The target was the bacterial glycine cleavage system H protein.

Target sequence: MTNKVIKNLYYTKSDEWLKVEDDMGTVGITDYAQDQLGDIVYLEKIKKGKKLKQGEALTTIESVKAVSDVNTPVSGEVIEVNEKVMEDTSIINKEPYGEGWIAKINIDNKDELKKLMNNQEYSEYRKE

Starting minibinder sequence: MNNEEFFKEARERVKRIAKKYGIENPLQYLNRAAVRVYREYGDKYNEEELFELMKKEFIELYEESTGEKVNPDAMLEAMQEYFPLFMKFIKSR

Here is the predicted structure of the unmutated complex.
């Protein structure tokens, strides 16, 4: 089965997505990632103001099946955390690209976007 | 019981108990403890044993994460409300 992949997002090889609006990046996990994890029941607290380098663990997700890191697609500082998802992680399973976003990051260096995939590249990467 | 129903019910019940005892809502630590214990021991132990294992794991996670001792009355009441919901949810998977 083919999982949904959304236009106008950047994607990582570890199955995170990034939506860029000026210097702000919204981060979540892909439909593929939530499907592989199954029912998500825990998301480690994310501290506002945390500074991260590209690929560093933003947080950890625990599901009924597995534990996985959520890695930041870009270097930056966490400026907002989705408190609804922190209270109800099932939102990530239901709307991974919508209300299931995890954190917003003030992007340090937009040149890092060159290392990320567009929707077509990600679809090809996760084919089958 | 689907994931959405479980979270809605568990959140409301545990939030009520947290308010009653004037403590921070412990739901995430309950969820984490329950999933960890169930993954490891869910098919090895009965529900009474799983309850005690989940309670022990919850205490460890809570105290490690917050640096505060668990309130025993609040913990027992929260576990009594939480555990049946979790078992209904996880067994439907």
């Amino acid at each position: 089965m083919t999982n949904k992949v959304i236009k106008n997002l950047y994607y990582t090889k570890s199955d995170e997505w990034l939506k860029v609006e000026d210097d702000m990046g919204t981060v979540g996990i892909t439909d593929y990632a939530q499907d592989q994890l199954g029912d998500i029941v825990y998301l480690e607290k994310i501290k506002k103001g945390k500074k991260l380098k590209q690929g560093e663990a933003l947080t950890t997700i625990e599901s009924v099946k597995a534990v996985s890191d959520v890695n930041t697609p870009v270097s930056g500082e966490v400026i907002e955390v989705n408190e609804k998802v922190m209270e109800d992680t099932s939102i990530i399973n239901k709307e991974p690209y919508g209300e299931g976003w995890i954190a917003k990051i003030n992007i340090d260096n937009k040149d890092e976007l060159k290392k990320l995939m567009n929707n077509q590249e990600y679809s090809e990467y996760r084919k089958e | 019981m689907n994931n959405e129903e479980f979270f809605k019910e568990a959140r409301e019940r545990v939030k009520r108990i947290a308010k009653k005892y004037g403590i921070e809502n412990p739901l995430q630590y309950l969820n984490r403890a329950a999933v960890r214990v169930y993954r490891e021991y869910g098919d090895k132990y009965n529900e009474e044993e799983l309850f005690e294992l989940m309670k022990k794991e919850f205490i460890e996670l809570y105290e490690e994460s917050t640096g505060e001792k668990v309130n025993p009355d609040a913990m027992l009441e929260a576990m009594q409300e939480y555990f049946p919901l979790f078992m209904k949810f996880i067994k439907s998977r």

All structures and binding changes described here were predicted by computation, not observed in experiments.

## Phe89 to Gln

The Phe89 to Gln variant was built from the starting design, the initial reference, and was predicted to be the weaker binder. In the binder's fourth helix, Phe89 had rested against the target's loop residues Asp39 and Val64. With glutamine, the binder could not be placed reliably. A flexible amide was probably a poor substitute for a broad, nonpolar ring.

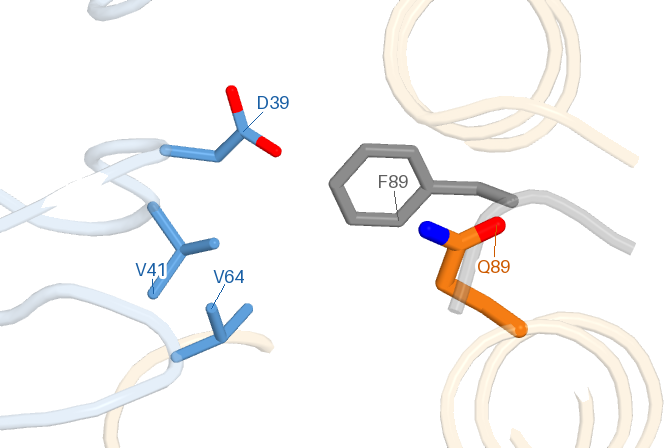
Phe89 to Gln, with the old side chain in gray, the new one in orange, and target residues Asp39, Val41 and Val64 in blue. Here and below, any dashes link polar atoms that lie close in one sampled model; the text follows the consensus of the predictions, so the two can differ.

## Val35 to Thr

The Val35 to Thr variant was expected to keep about the affinity of the reference, which stayed in place. Val35, in the binder's second helix, lay against target Val41 and Val64. Threonine, similar in shape but with a hydroxyl replacing a methyl, retained only the Val41 contact. That was apparently enough.

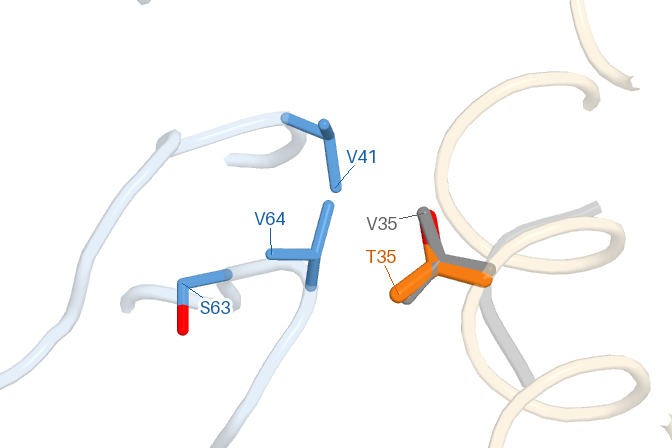
Val35 to Thr, with target Val41, Ser63 and Val64.

## Asn31 to Ile

In the prediction, Asn31 to Ile seemed to hurt binding, and it was dropped. From the binder's second helix, Asn31 had hydrogen-bonded to the backbone of Val41 in a target strand. The variant gave no dependable bound structure. Isoleucine's side chain cannot form that bond, and its branched shape may also have fitted poorly beside the strand.

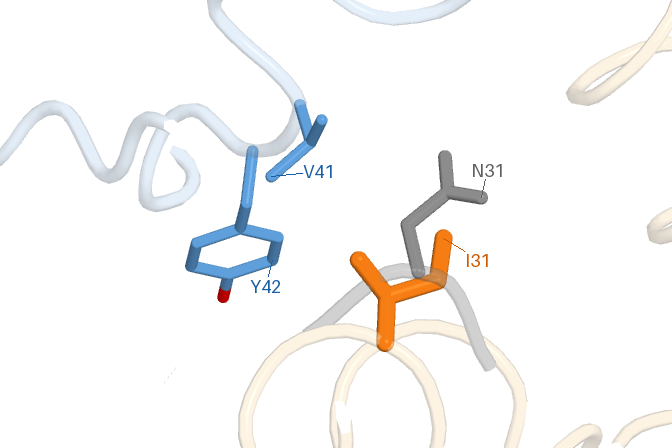
Asn31 to Ile, with target Val41 and Tyr42.

## Arg39 to Glu

With Arg39 mutated to Glu, binding was predicted to be poorer, so arginine stayed. This second-helix residue had donated a hydrogen bond to the backbone of target Ser63. The variant's position on the target was uncertain, but glutamate is shorter, cannot donate that bond, and might have been repelled by the target's nearby Glu62.

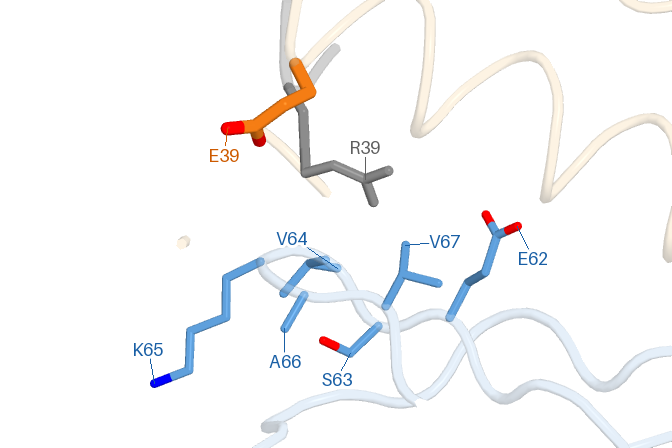
Arg39 to Glu, with the target segment from Glu62 to Val67.

## Arg32 to His

For Arg32 to His, computed binding was much higher, and the variant became the reference. In the binder's second helix, Arg32 had lain against target Tyr42 and Glu62, hydrogen-bonding to the former and forming a salt bridge with the latter. Histidine kept the packing against Tyr42 and hydrogen-bonded to Glu62.

The surrounding interface shifted too. Binder Val35 gained contact with target Glu62 and Ser63, and binder Tyr38 met target Val64. Meanwhile, the binder lost Gln28's packing against target Tyr42, Asn31's hydrogen bond to target Val41, and Arg36's salt bridge with target Glu62. The compact ring may have let the helix settle into a better fit, outweighing the lost polar interactions.

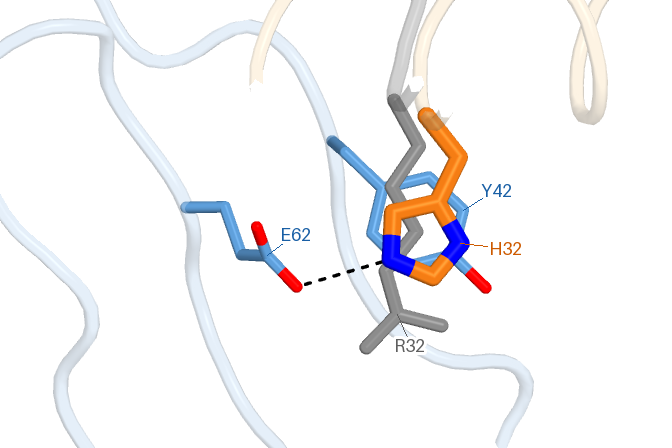
Arg32 to His, with target Tyr42 and Glu62.

## Phe86 to Leu

Built from the new His32 reference, the Phe86 to Leu variant was modelled as a far weaker binder and was discarded. Phe86, in the binder's fourth helix, had only grazed target Val41 and Val64, and the variant had no reliable placement. Such light contacts did not explain so large a loss. The ring may have supported the binder's own fold or its neighbors at the interface.

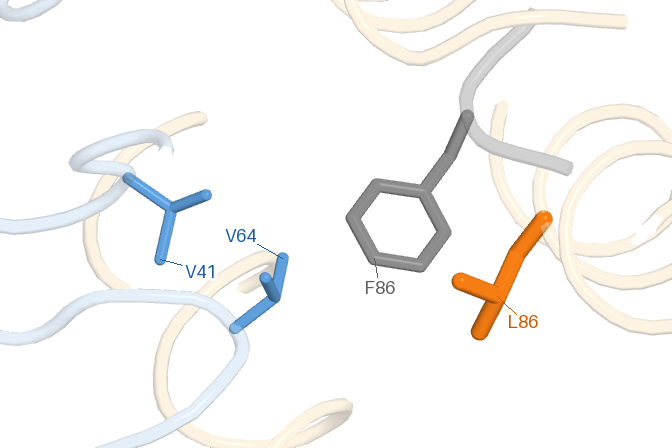
Phe86 to Leu, with target Val41 and Val64.

## Glu4 to Arg

The Glu4 to Arg variant was predicted to lose affinity and was not kept. Glu4, in the binder's first helix, had formed a salt bridge with Lys94 on a target helix. Arginine still touched that lysine but put positive charge beside positive charge, probably turning attraction into repulsion.

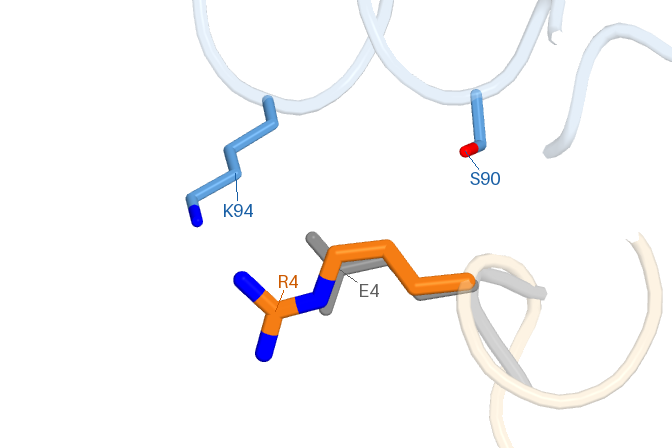
Glu4 to Arg, with target Ser90 and Lys94.

## Phe7 to Asn

Phe7 to Asn seemed neutral for modelled binding, leaving the reference unchanged. From the binder's first helix, Phe7 had covered target Val41, Asp88 and Ser90, whereas asparagine reached only Asp88. Elsewhere, binder Arg11 gained a salt bridge with target Asp88, and binder Asn3 lost a hydrogen bond to target Asp39. The gains and losses may have balanced, and the ring appeared dispensable.

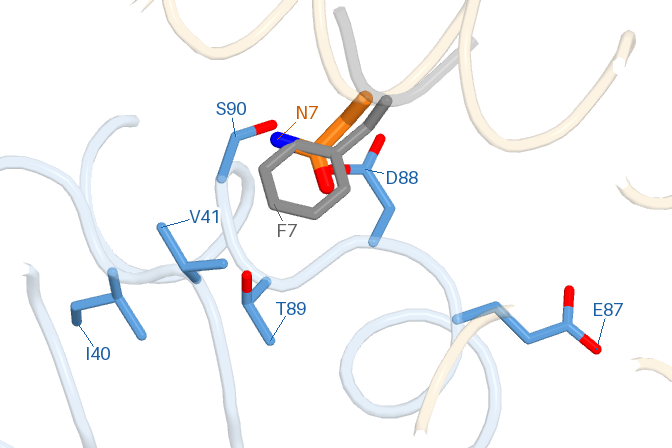
Phe7 to Asn, with target residues including Val41, Asp88 and Ser90.

## Glu4 to Trp

With Glu4 mutated to Trp, binding was expected to be poorer, and glutamate was retained. The salt bridge to target Lys94 disappeared, and the large ring merely brushed target Ser90. Because an uncharged replacement also fell short, the earlier arginine result probably reflected lost attraction as well as any repulsion.

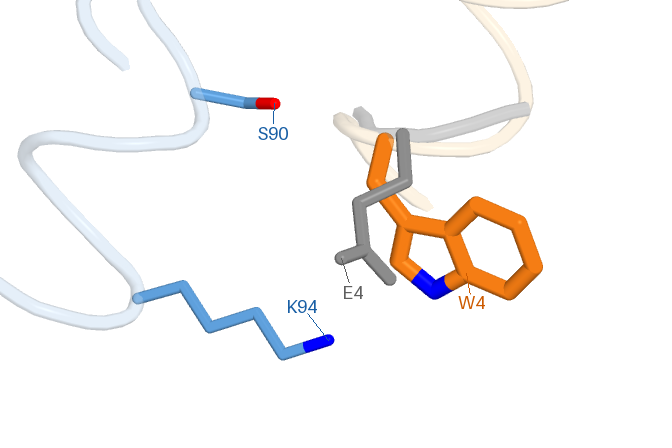
Glu4 to Trp, with target Ser90 and Lys94.

## Arg36 to Lys

For Arg36 to Lys, predicted binding was steady, and the reference stood. Since His32 had been introduced, Arg36 in the binder's second helix had made only glancing contact with target Glu62. Lysine kept the charge but had no lasting contact with the target. There was apparently little to lose here.

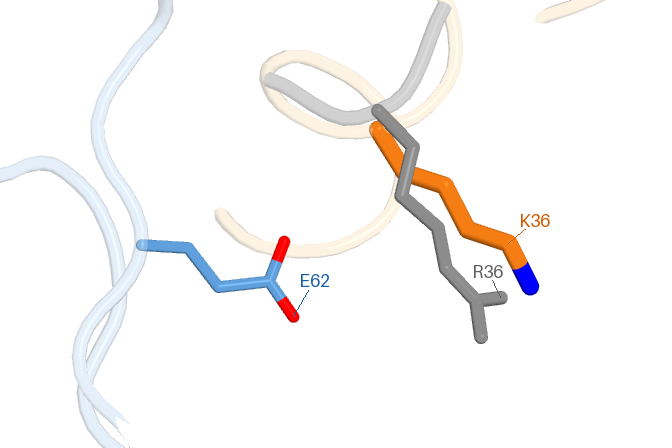
Arg36 to Lys, with target Glu62.

## His32 to Asn

The His32 to Asn variant was computed to bind far more weakly than the reference, so histidine stayed. His32 had combined packing against target Tyr42 with a hydrogen bond to target Glu62, whereas asparagine yielded no trustworthy complex. Asparagine can also form hydrogen bonds, but it is shorter and has no ring. Together with the arginine comparison, this suggested that the site suited histidine's particular reach and shape.

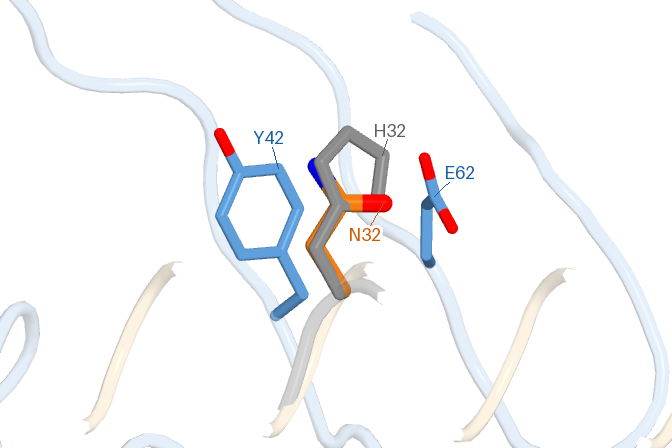
His32 to Asn, with target Tyr42 and Glu62.

## Asn31 to Gln

The Asn31 to Gln variant was expected to lose affinity and was set aside. In this reference, Asn31 leaned against target Val41 without its original hydrogen bond. Glutamine did the same, but binder Asn3 lost its packing against target Asp39. Since both isoleucine and this longer amide fared worse, asparagine's small size may have mattered more than hydrogen bonding alone.

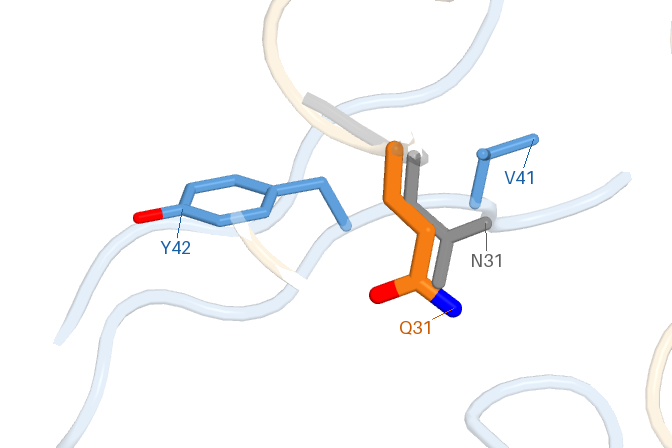
Asn31 to Gln, with target Val41 and Tyr42.

## Gln28 to Asp

Gln28 to Asp seemed to make little difference to predicted binding and was not adopted. Gln28, in the binder's second helix, had skimmed target Tyr42. Aspartate lightly touched both that tyrosine and target Met86. So loose an association probably left room for a shorter, negatively charged side chain.

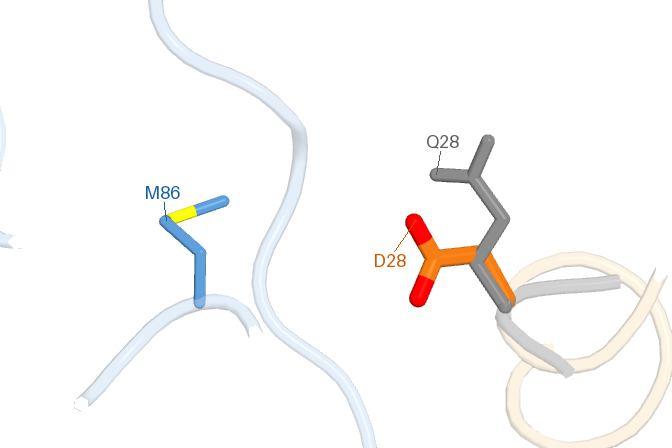
Gln28 to Asp, with target Met86.

## Phe7 to Gln

With Phe7 mutated to Gln, binding was predicted to be better, and this variant, also carrying His32, became the reference. Glutamine gave up the ring's packing against target Val41 and Ser90 but stayed against Asp88. It added hydrogen bonds to the backbones of target Ile40 and Thr89, and to the Thr89 side chain.

Elsewhere, binder Asn3 exchanged its hydrogen bond to target Asp39 for one to the Ile40 backbone, and binder Arg11 bonded to the backbone of target Glu87. Binder Phe86 settled against target Val64, while binder Val35 lost contact with target Glu62. Being a methylene longer than asparagine, glutamine plausibly reached polar groups that the shorter amide had missed and phenylalanine could not satisfy.

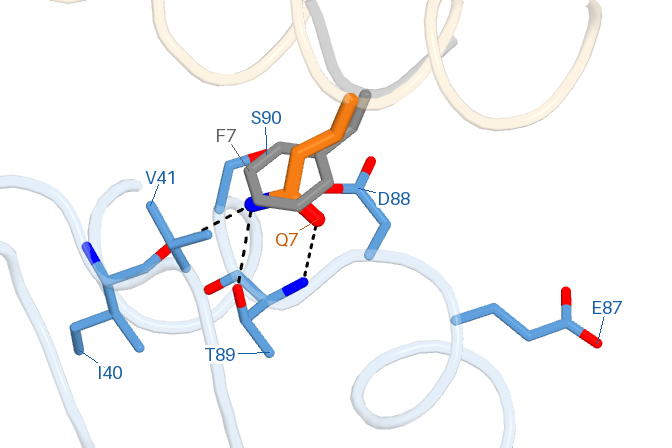
Phe7 to Gln, with target residues including Ile40, Asp88 and Thr89.

## Gln28 to Arg

For Gln28 to Arg, computed binding held level with the new reference, so glutamine remained. Where Gln28 had hardly reached target Tyr42, arginine hydrogen-bonded to it and to the backbone of target Leu43, and lay against target Lys45. These added contacts brought no clear benefit. The cost of ordering a long, positive side chain near a lysine may have offset them.

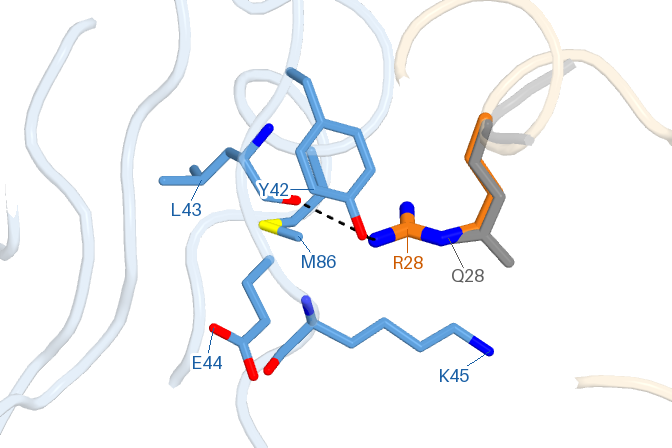
Gln28 to Arg, with target residues including Tyr42, Leu43 and Lys45.

## Ile90 to Val

The Ile90 to Val variant was modelled as neither stronger nor weaker than the reference and was not carried forward. Ile90, in the binder's fourth helix, had sat against target Val64, which the shorter valine only grazed. Binder Val35 regained contact with target Glu62, perhaps compensating for the small loss of nonpolar surface.

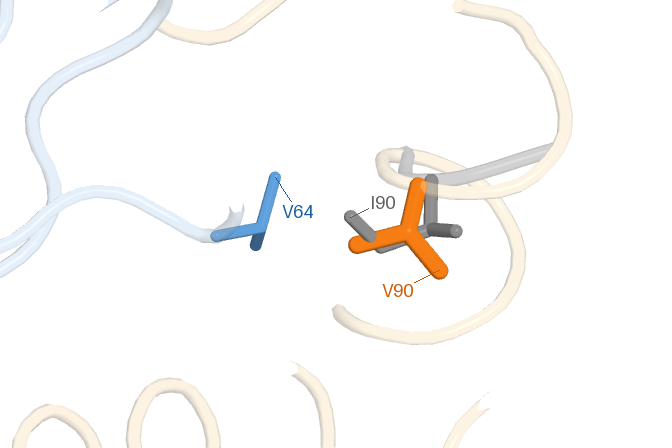
Ile90 to Val, with target Val64.

## Arg36 to Ile

The Arg36 to Ile variant was predicted to keep roughly the same affinity, and the reference was retained. Both side chains made only faint contact with target Glu62, while binder Val35 again picked up packing against that glutamate. With lysine and isoleucine both tolerated, position 36 appeared to need neither arginine's length nor its charge.

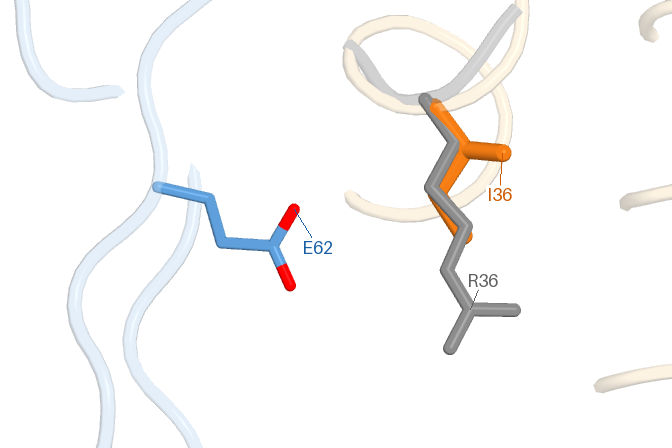
Arg36 to Ile, with target Glu62.

## The resulting design

The best design overall carried Arg32 to His and Phe7 to Gln. It had a confidently modelled interface and was predicted to bind far better than the starting minibinder.

Final sequence: MNNEEFQKEARERVKRIAKKYGIENPLQYLNHAAVRVYREYGDKYNEEELFELMKKEFIELYEESTGEKVNPDAMLEAMQEYFPLFMKFIKSR

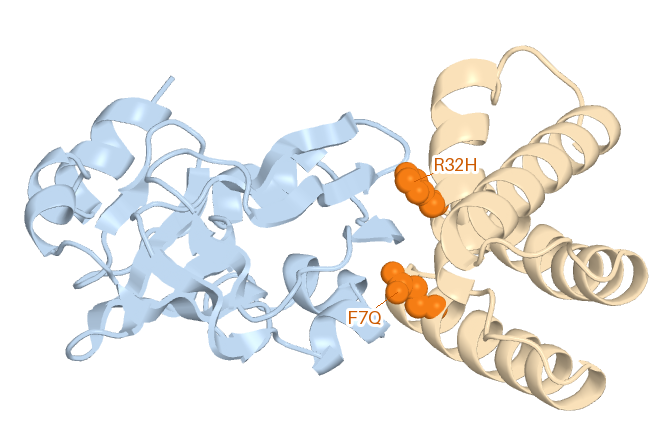
The whole final complex, with the target in pale blue, the binder in pale orange, and the mutated side chains Gln7 and His32 as orange spheres.

Against this target, the predictions favored polar side chains of well-matched size. At binder position 32, that meant histidine, lying against target Tyr42 and bonding to Glu62. At position 7, it meant glutamine, long enough to bond with target Ile40 and Thr89. They also favored an acid at position 4 opposite target Lys94, a compact asparagine at 31 beside target Val41, and arginine at 39, which in the final complex engaged target Glu62, the Ser63 backbone and Val64.

Around the target's Val41 and Val64, the preferred design offered largely nonpolar packing from binder Val35, Tyr38, Phe86, Phe89 and Ile90. The phenylalanines appeared worth preserving, whereas positions 35 and 90 accepted similarly shaped residues, and positions 28 and 36 tolerated varied chemistry without gain. The changes to avoid, by these predictions, were removing the acid at 4, reversing the charge at 39, enlarging residue 31, and giving up the rings at 32, 86 or 89.